# Reading an antibody interface on a DUF952 protein

The surface covered by this antibody Fv takes in a short helix, parts of neighbouring strands and several loops, where charged side chains mix with aromatic and aliphatic ones. It belongs to a DUF952 domain-containing protein from Alphaproteobacteria, and the sequence shown may be a single domain of it.

Target: MRIYKVFRTAEWRELDEAGETQGAPVDLKDGFIHFSTKDQLGGTLAKHFPGEHGLTLAAVETGSLGDDLRWEEARDGAQFPHLYRALKRDEVVWHTELPRDGVDTLTLGDE

Starting design: VH: EVQLVESGGGLIQPGGSLRLSCAASGLTLGNRMMSWVRQAPGKGLEWVSVIINTSITFYADSVKGRFTISRDNSKNTLYLQMNSLRAEDTAVYYCARKDTYDISWGQGTLVTVSS VL: DIQMTQSPSSLSASVGDRVTITCQASQDISDNVNWYQQKPGKAPKLLIYDASYLATGVPSRFSGSGSGTDFTFTISSLQPEDIATYYCQQSLEPLRTFGQGTRLEIK

Backbone model:
Amino acid sequence: MRIYKVFRTAEWRELDEAGETQGAPVDLKDGFIHFSTKDQLGGTLAKHFPGEHGLTLAAVETGSLGDDLRWEEARDGAQFPHLYRALKRDEVVWHTELPRDGVDTLTLGDE
Amino acid sequence: EVQLVESGGGLIQPGGSLRLSCAASGLTLGNRMMSWVRQAPGKGLEWVSVIINTSITFYADSVKGRFTISRDNSKNTLYLQMNSLRAEDTAVYYCARKDTYDISWGQGTLVTVSS
Amino acid sequence: DIQMTQSPSSLSASVGDRVTITCQASQDISDNVNWYQQKPGKAPKLLIYDASYLATGVPSRFSGSGSGTDFTFTISSLQPEDIATYYCQQSLEPLRTFGQGTRLEIK
Repeated sequence: MRIYKVFRTAEWRELDEAGETQGAPVDLKDGFIHFSTKDQLGGTLAKHFPGEHGLTLAAVETGSLGDDLRWEEARDGAQFPHLYRALKRDEVVWHTELPRDGVDTLTLGDE
Repeated sequence: EVQLVESGGGLIQPGGSLRLSCAASGLTLGNRMMSWVRQAPGKGLEWVSVIINTSITFYADSVKGRFTISRDNSKNTLYLQMNSLRAEDTAVYYCARKDTYDISWGQGTLVTVSS
Repeated sequence: DIQMTQSPSSLSASVGDRVTITCQASQDISDNVNWYQQKPGKAPKLLIYDASYLATGVPSRFSGSGSGTDFTFTISSLQPEDIATYYCQQSLEPLRTFGQGTRLEIK
């Protein structure tokens, strides 16, 4: 199963240069790395990245993450994937810059 | 039921060392965000240290260089190594475990630093 | 460090009263504030997370509001069991900070 992380420029650069990341500031404050499924991406962008540019979408396969990936209920009842460790650069299957109008116009065809 | 039990508190002289433990039962600590929070007698709460995952740690300025937070997931236990203790470190020390939207607390262990 | 300034430091009210406690952050923290209750001799208990969300099992007379730097905690109808000290706490940074606390007493 494929899950996605939205990075700001500096956050992606950290992962790309260091080979791993402990997450964005929001991930550190919550104590785990936030991911979204394909169907959750629109909500993530609208709620947490409204009107932002310079975003990188990174795709990761759940099978590569092991037992540190947990599916946990958000306050609306939906299950979200949370990673309780650093994300490694080599676990990113692909990445792309998000277009200005977000995921709605982006085909996730690199499946 | 989830329980967090602190131990290792006691009376120690200034300059001494003490190691606190927080043992969990009813769940695994895993890589959950864990904290030590202290409260001096009659005073407010102070967040002392945080561990995220296995190795990302944060410390209050008042304890940096003297205190070390660590965990041993094989023993389901959180630790606080306290060195170079001072009178102002006298407090009840709580461990706390963050869940997604909730937080679990132990009942605390008293550390008294006095000549 | 983000400073949390809580007001008032103590408060006395009657059963049934509406009680309001305020907290100001030294910088914009969005909605990253929690509210705790601590009864004498007990560990703190989370009441409100992310400014306005009620923690599991917490009575609906407790509520929170605010965003940015100014936050409010309210007990809509004070009950005798609400005697406690209340703390705001910023949750923006991994190392949290508490307000000074508000001691609530019943007249």

All structures and binding outcomes here are computer predictions, not measurements. HC and LC mark the antibody's heavy and light chains, numbered sequentially along each chain rather than by an antibody scheme. Each candidate is built on the parent, the best design so far, and compared with it.

## 1. LC D50E

Q: LC D50, in CDR-L2, forms a salt bridge with target R75. Which direction does the predicted affinity move with D50E?

A: Nowhere; it stays about level. The longer glutamate makes the same salt bridge, so R75 seems to accept either acid. The parent keeps D50.

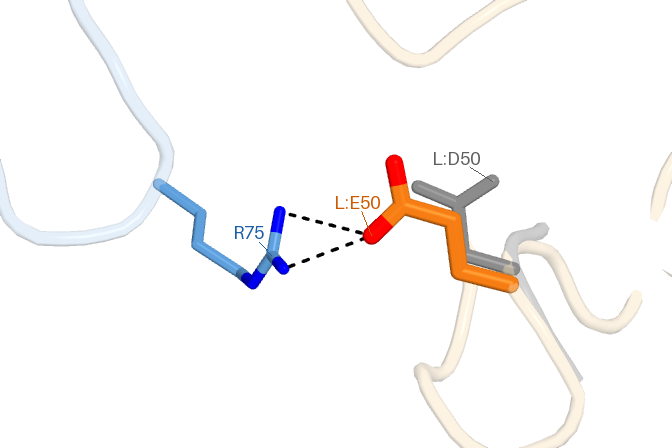
LC D50E beside target R75, with the old side chain in gray, the new one in orange and the target in blue. The close-ups each come from a single predicted structure, whose polar contacts are dashed; the text follows the consensus of the predictions, so the two can differ.

## 2. HC F58Y

Q: HC F58, in CDR-H2, has no consistent contact with the target. Would F58Y make a stronger or a weaker binder?

A: Stronger, by prediction. Tyrosine adds a hydroxyl to the ring and just grazes target L28, on the helix. So faint a contact does not really explain the gain. Y58 is carried forward.

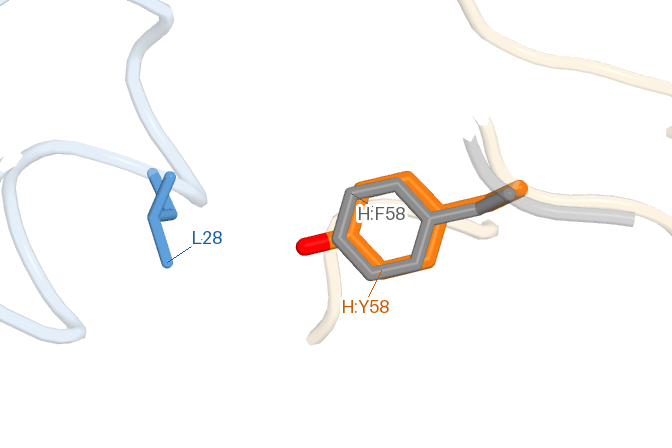
HC F58Y with target L28.

## 3. HC T100V

Q: HC T100, in CDR-H3, brushes target F32, E72, E73 and H82. Does T100V improve binding, or is it a liability?

A: It improves predicted binding. Valine settles against target E72 and H82, and neighbouring HC Y101 gains a hydrogen bond to the backbone of target R75. Valine keeps threonine's branched shape but has a methyl in place of the hydroxyl. That probably suits close packing against these strand residues and may help seat the loop. V100 joins the parent.

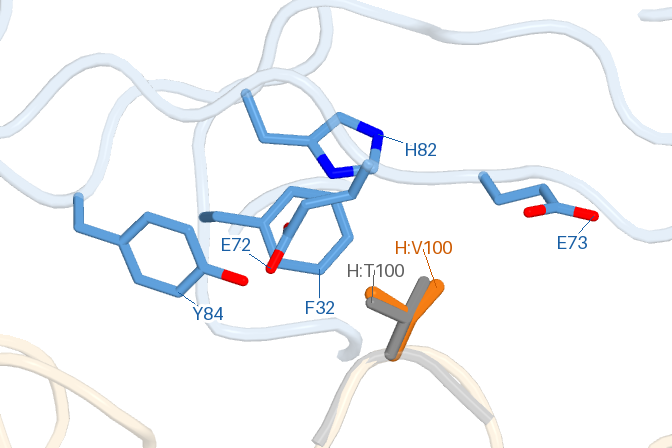
HC T100V with target F32, E72, E73, H82 and Y84.

## 4. LC V33L

Q: LC V33, in CDR-L1, makes no lasting contact with the target. Which way does affinity move with V33L?

A: The prediction hardly moves. Leucine does not engage the target either, so this exchange of hydrophobic side chains likely leaves the binding surface much as it is. V33 stays.

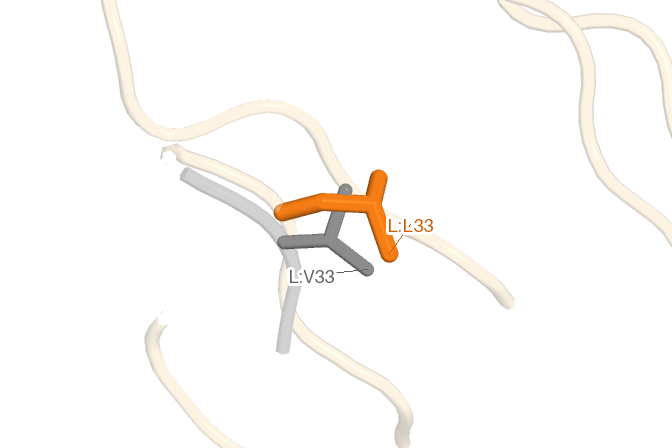
LC V33L, with no target residue near enough to be drawn.

## 5. LC N32D

Q: LC N32, in CDR-L1, lies against target K29 and hydrogen-bonds to it. Would the N32D variant bind more strongly or more weakly?

A: Neither; it is predicted to be about equivalent. Aspartate still lies against K29, now forming a salt bridge. Charged groups are costly to pull away from water, which may cancel the extra attraction. The parent retains N32.

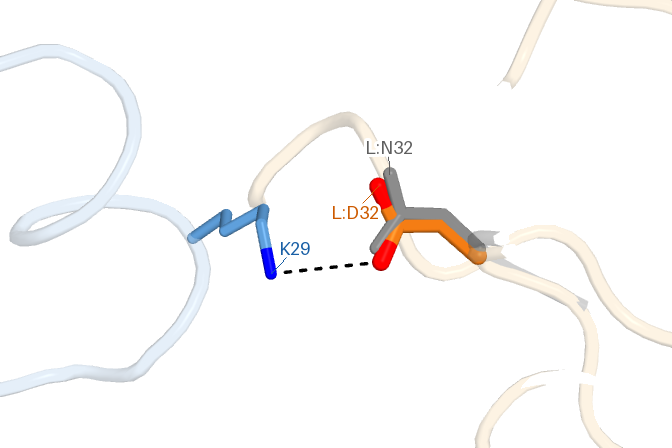
LC N32D with target K29.

## 6. HC D99L

Q: HC D99, in CDR-H3, sits close to the like charge of target E72. Is D99L a help or a liability?

A: Neither; its computed effect is roughly neutral. Leucine removes the pairing of like charges but finds no contact of its own. Meanwhile HC V100 picks up target F32, and HC Y101 loses its hydrogen bond to the target R75 backbone. These changes may offset one another, or the repulsion may be mild to begin with. D99 remains.

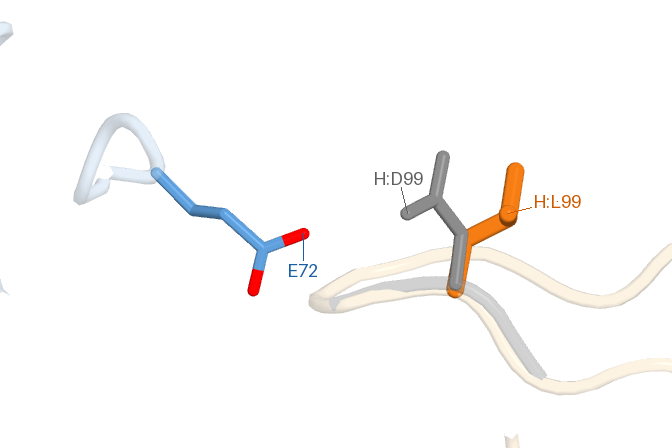
HC D99L with target E72.

## 7. LC R96W

Q: LC R96, in CDR-L3, hydrogen-bonds to the backbone of target K29. In which direction does R96W take the affinity?

A: Downward, in the model. Tryptophan loses that bond and holds no target contact. HC K98 also lets go of target D30, and HC I52 of target L28, although HC N53 gains contact with target Y84. A rigid ring probably cannot reach the backbone as arginine does, and its bulk may disturb the wider grip on the helix. R96 is kept.

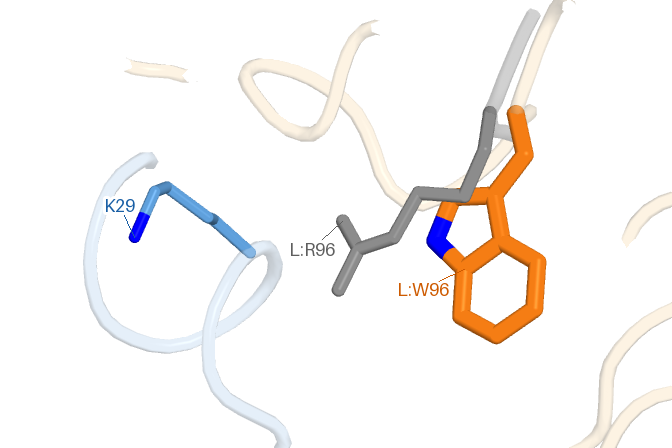
LC R96W with target K29.

## 8. LC Y49K

Q: LC Y49, a framework residue, rests against target R75. Would Y49K give a stronger or a weaker binder?

A: Weaker, the prediction says. Lysine only skims R75, and HC Y101 loses its hydrogen bond to that residue's backbone. An aromatic face is a good partner for arginine, whereas lysine offers a flexible chain and a like charge, which plausibly accounts for the drop. The parent keeps Y49.

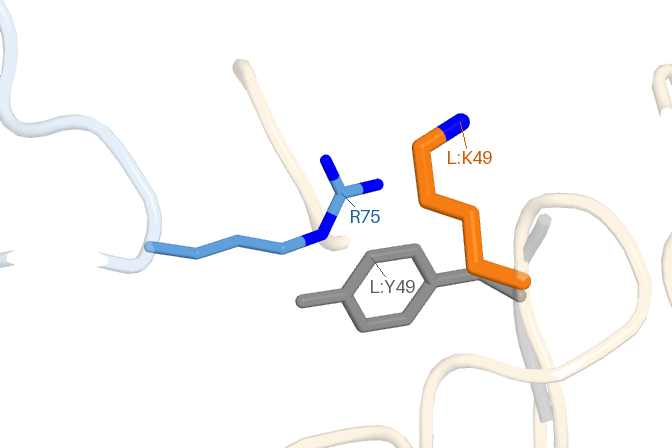
LC Y49K with target R75.

## 9. HC N53F

Q: HC N53, in CDR-H2, hydrogen-bonds to target Q22 and touches target R85. Does N53F help binding or hinder it?

A: It is predicted to help. Phenylalanine gives up the hydrogen bond but nestles among target Q22, F32, Y84 and R85. These loop residues offer aromatic rings and long side chains to lean on, and covering them with a broad ring appears to be worth more than the lost polar contact. F53 is carried forward.

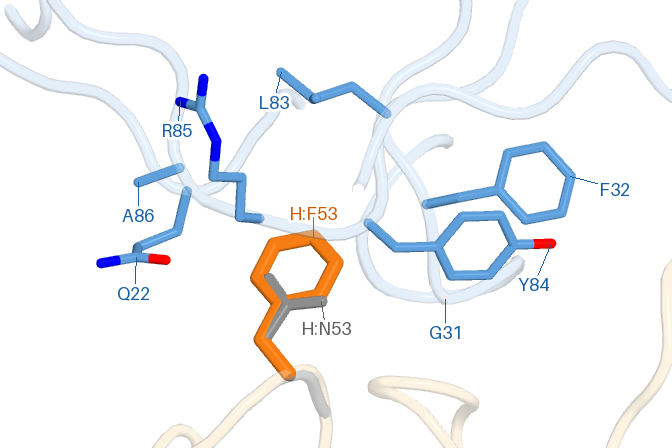
HC N53F with target Q22, G31, F32, L83, Y84, R85 and A86.

## 10. HC R32L

Q: HC R32, in CDR-H1, forms a salt bridge with target E72 and both hydrogen-bonds to and lies along target Y84. It is also near the like charge of target R70. Where does affinity go with R32L?

A: Predicted affinity goes down. Leucine keeps the packing with Y84 but makes neither the salt bridge nor the hydrogen bond. Those interactions apparently outweigh any repulsion from R70. R32 stays in place.

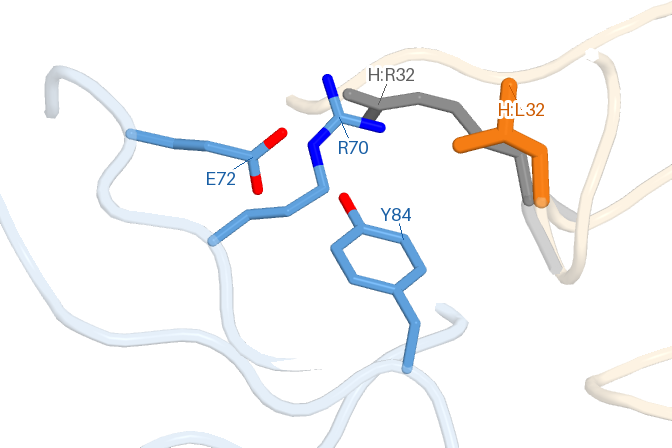
HC R32L with target R70, E72 and Y84.

## 11. HC F53Y

Q: HC F53 sits among target Q22, F32, Y84 and R85. Would the F53Y variant be stronger or weaker?

A: Neither; the modelled binding is much the same. Tyrosine preserves the packing and adds a hydrogen bond to the Q22 backbone. The ring seems to supply the benefit, with the new bond perhaps only replacing one the hydroxyl would make to water. The parent retains F53.

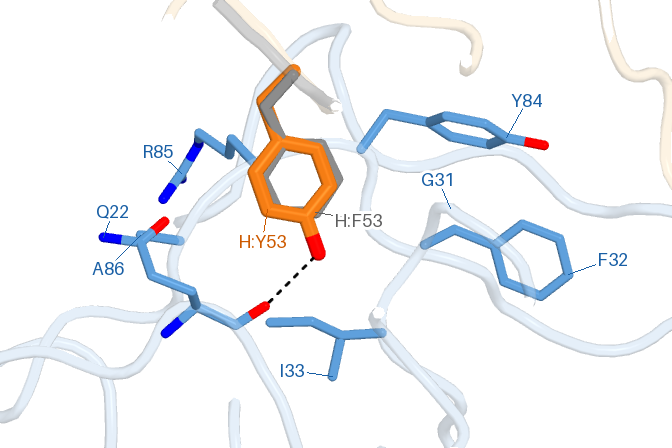
HC F53Y with target Q22, G31, F32, I33, Y84, R85 and A86.

## 12. LC D50E

Q: LC D50 still forms its salt bridge with target R75, but the parent now carries HC F58Y/T100V/N53F. In this setting, is D50E an improvement or a liability?

A: Neither; it is again predicted to be neutral. Glutamate keeps the salt bridge, suggesting that this tolerance of either acid is unaffected by the heavy-chain replacements. D50 remains.

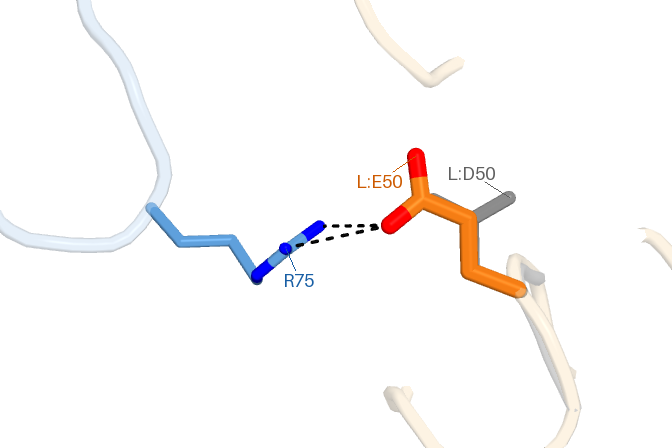
LC D50E in the updated parent, with target R75.

## 13. HC K98S

Q: HC K98, in CDR-H3, lies against target D30 and hydrogen-bonds to its backbone. Which direction does affinity move with K98S?

A: Sharply downward, by prediction. Serine no longer engages the target. HC V100 trades its contacts with target E72 and H82 for one with D30, and HC Y101 loses its bond to the target R75 backbone. Lysine's reach and positive charge suit this acidic spot on the helix, and the knock-on losses suggest that it also holds CDR-H3 in position. K98 is kept.

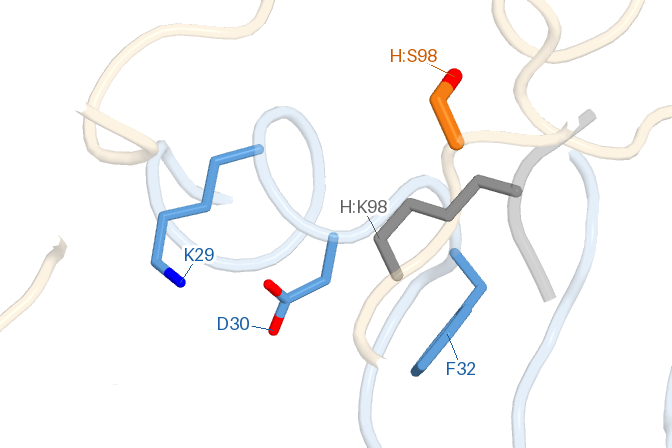
HC K98S with target K29, D30 and F32.

## 14. HC F53G

Q: The ring of HC F53 contacts target Q22, F32, Y84 and R85. Would F53G make a stronger or a weaker binder?

A: Weaker, according to the model. With no side chain, glycine leaves these contacts unmade and may loosen the loop. Together with the asparagine and tyrosine results, this points to aromatic packing as the useful feature here. F53 stays.

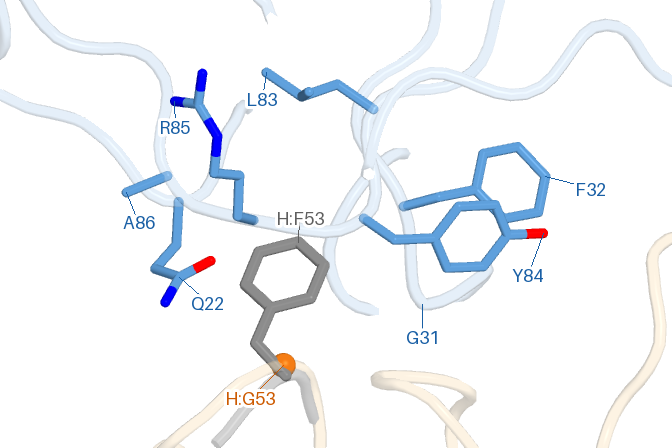
HC F53G with target Q22, G31, F32, L83, Y84, R85 and A86.

## 15. LC Y53W

Q: LC Y53, in CDR-L2, leans on target R75. Does Y53W improve binding, or is it a liability?

A: Neither; predicted binding is about unchanged. Tryptophan also leans on R75 and reaches no new partner, so tyrosine probably provides enough aromatic surface already. The parent keeps Y53.

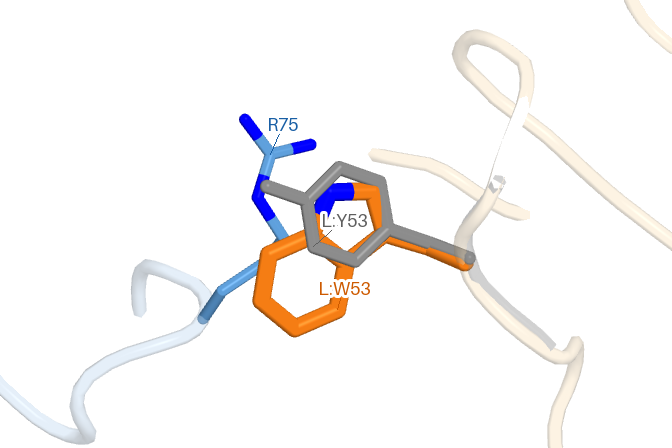
LC Y53W with target R75.

## What this target wants

The best design carries HC N53F/F58Y/T100V and an unchanged light chain. It is predicted to bind far better than the starting design, with a confidently modelled interface.

Final design: VH: EVQLVESGGGLIQPGGSLRLSCAASGLTLGNRMMSWVRQAPGKGLEWVSVIIFTSITYYADSVKGRFTISRDNSKNTLYLQMNSLRAEDTAVYYCARKDVYDISWGQGTLVTVSS VL: DIQMTQSPSSLSASVGDRVTITCQASQDISDNVNWYQQKPGKAPKLLIYDASYLATGVPSRFSGSGSGTDFTFTISSLQPEDIATYYCQQSLEPLRTFGQGTRLEIK

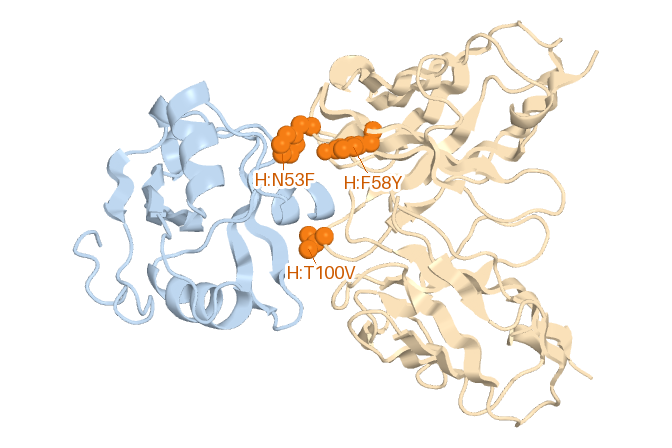
The final complex, with the target in pale blue, the binder in pale orange and the side chains that differ from the start as orange spheres.

At the target's helix, the predictions favor long, basic side chains that reach the backbone: HC K98 for D30 and LC R96 for K29. They also favor HC R32, which links target E72 and Y84.

The favored packing comes from phenylalanine or tyrosine at HC 53, among target Q22, F32, Y84 and R85, and from valine at HC 100, against target E72 and H82. Tyrosine is preferred to phenylalanine at HC 58, for reasons the contacts leave unclear.

Around target R75, the modelled interface sets aromatic rings at LC 49, LC 53 and HC 101, with an acid at LC 50. Either acid serves there, as does tyrosine or tryptophan at LC 53, and asparagine or aspartate at LC 32 beside target K29.

The predictions argue most strongly against cutting HC K98 down to serine. They also disfavor tryptophan at LC 96, leucine at HC 32, lysine at LC 49 and loss of the ring at HC 53, each of which gives up a contact that the original side chain is well suited to make.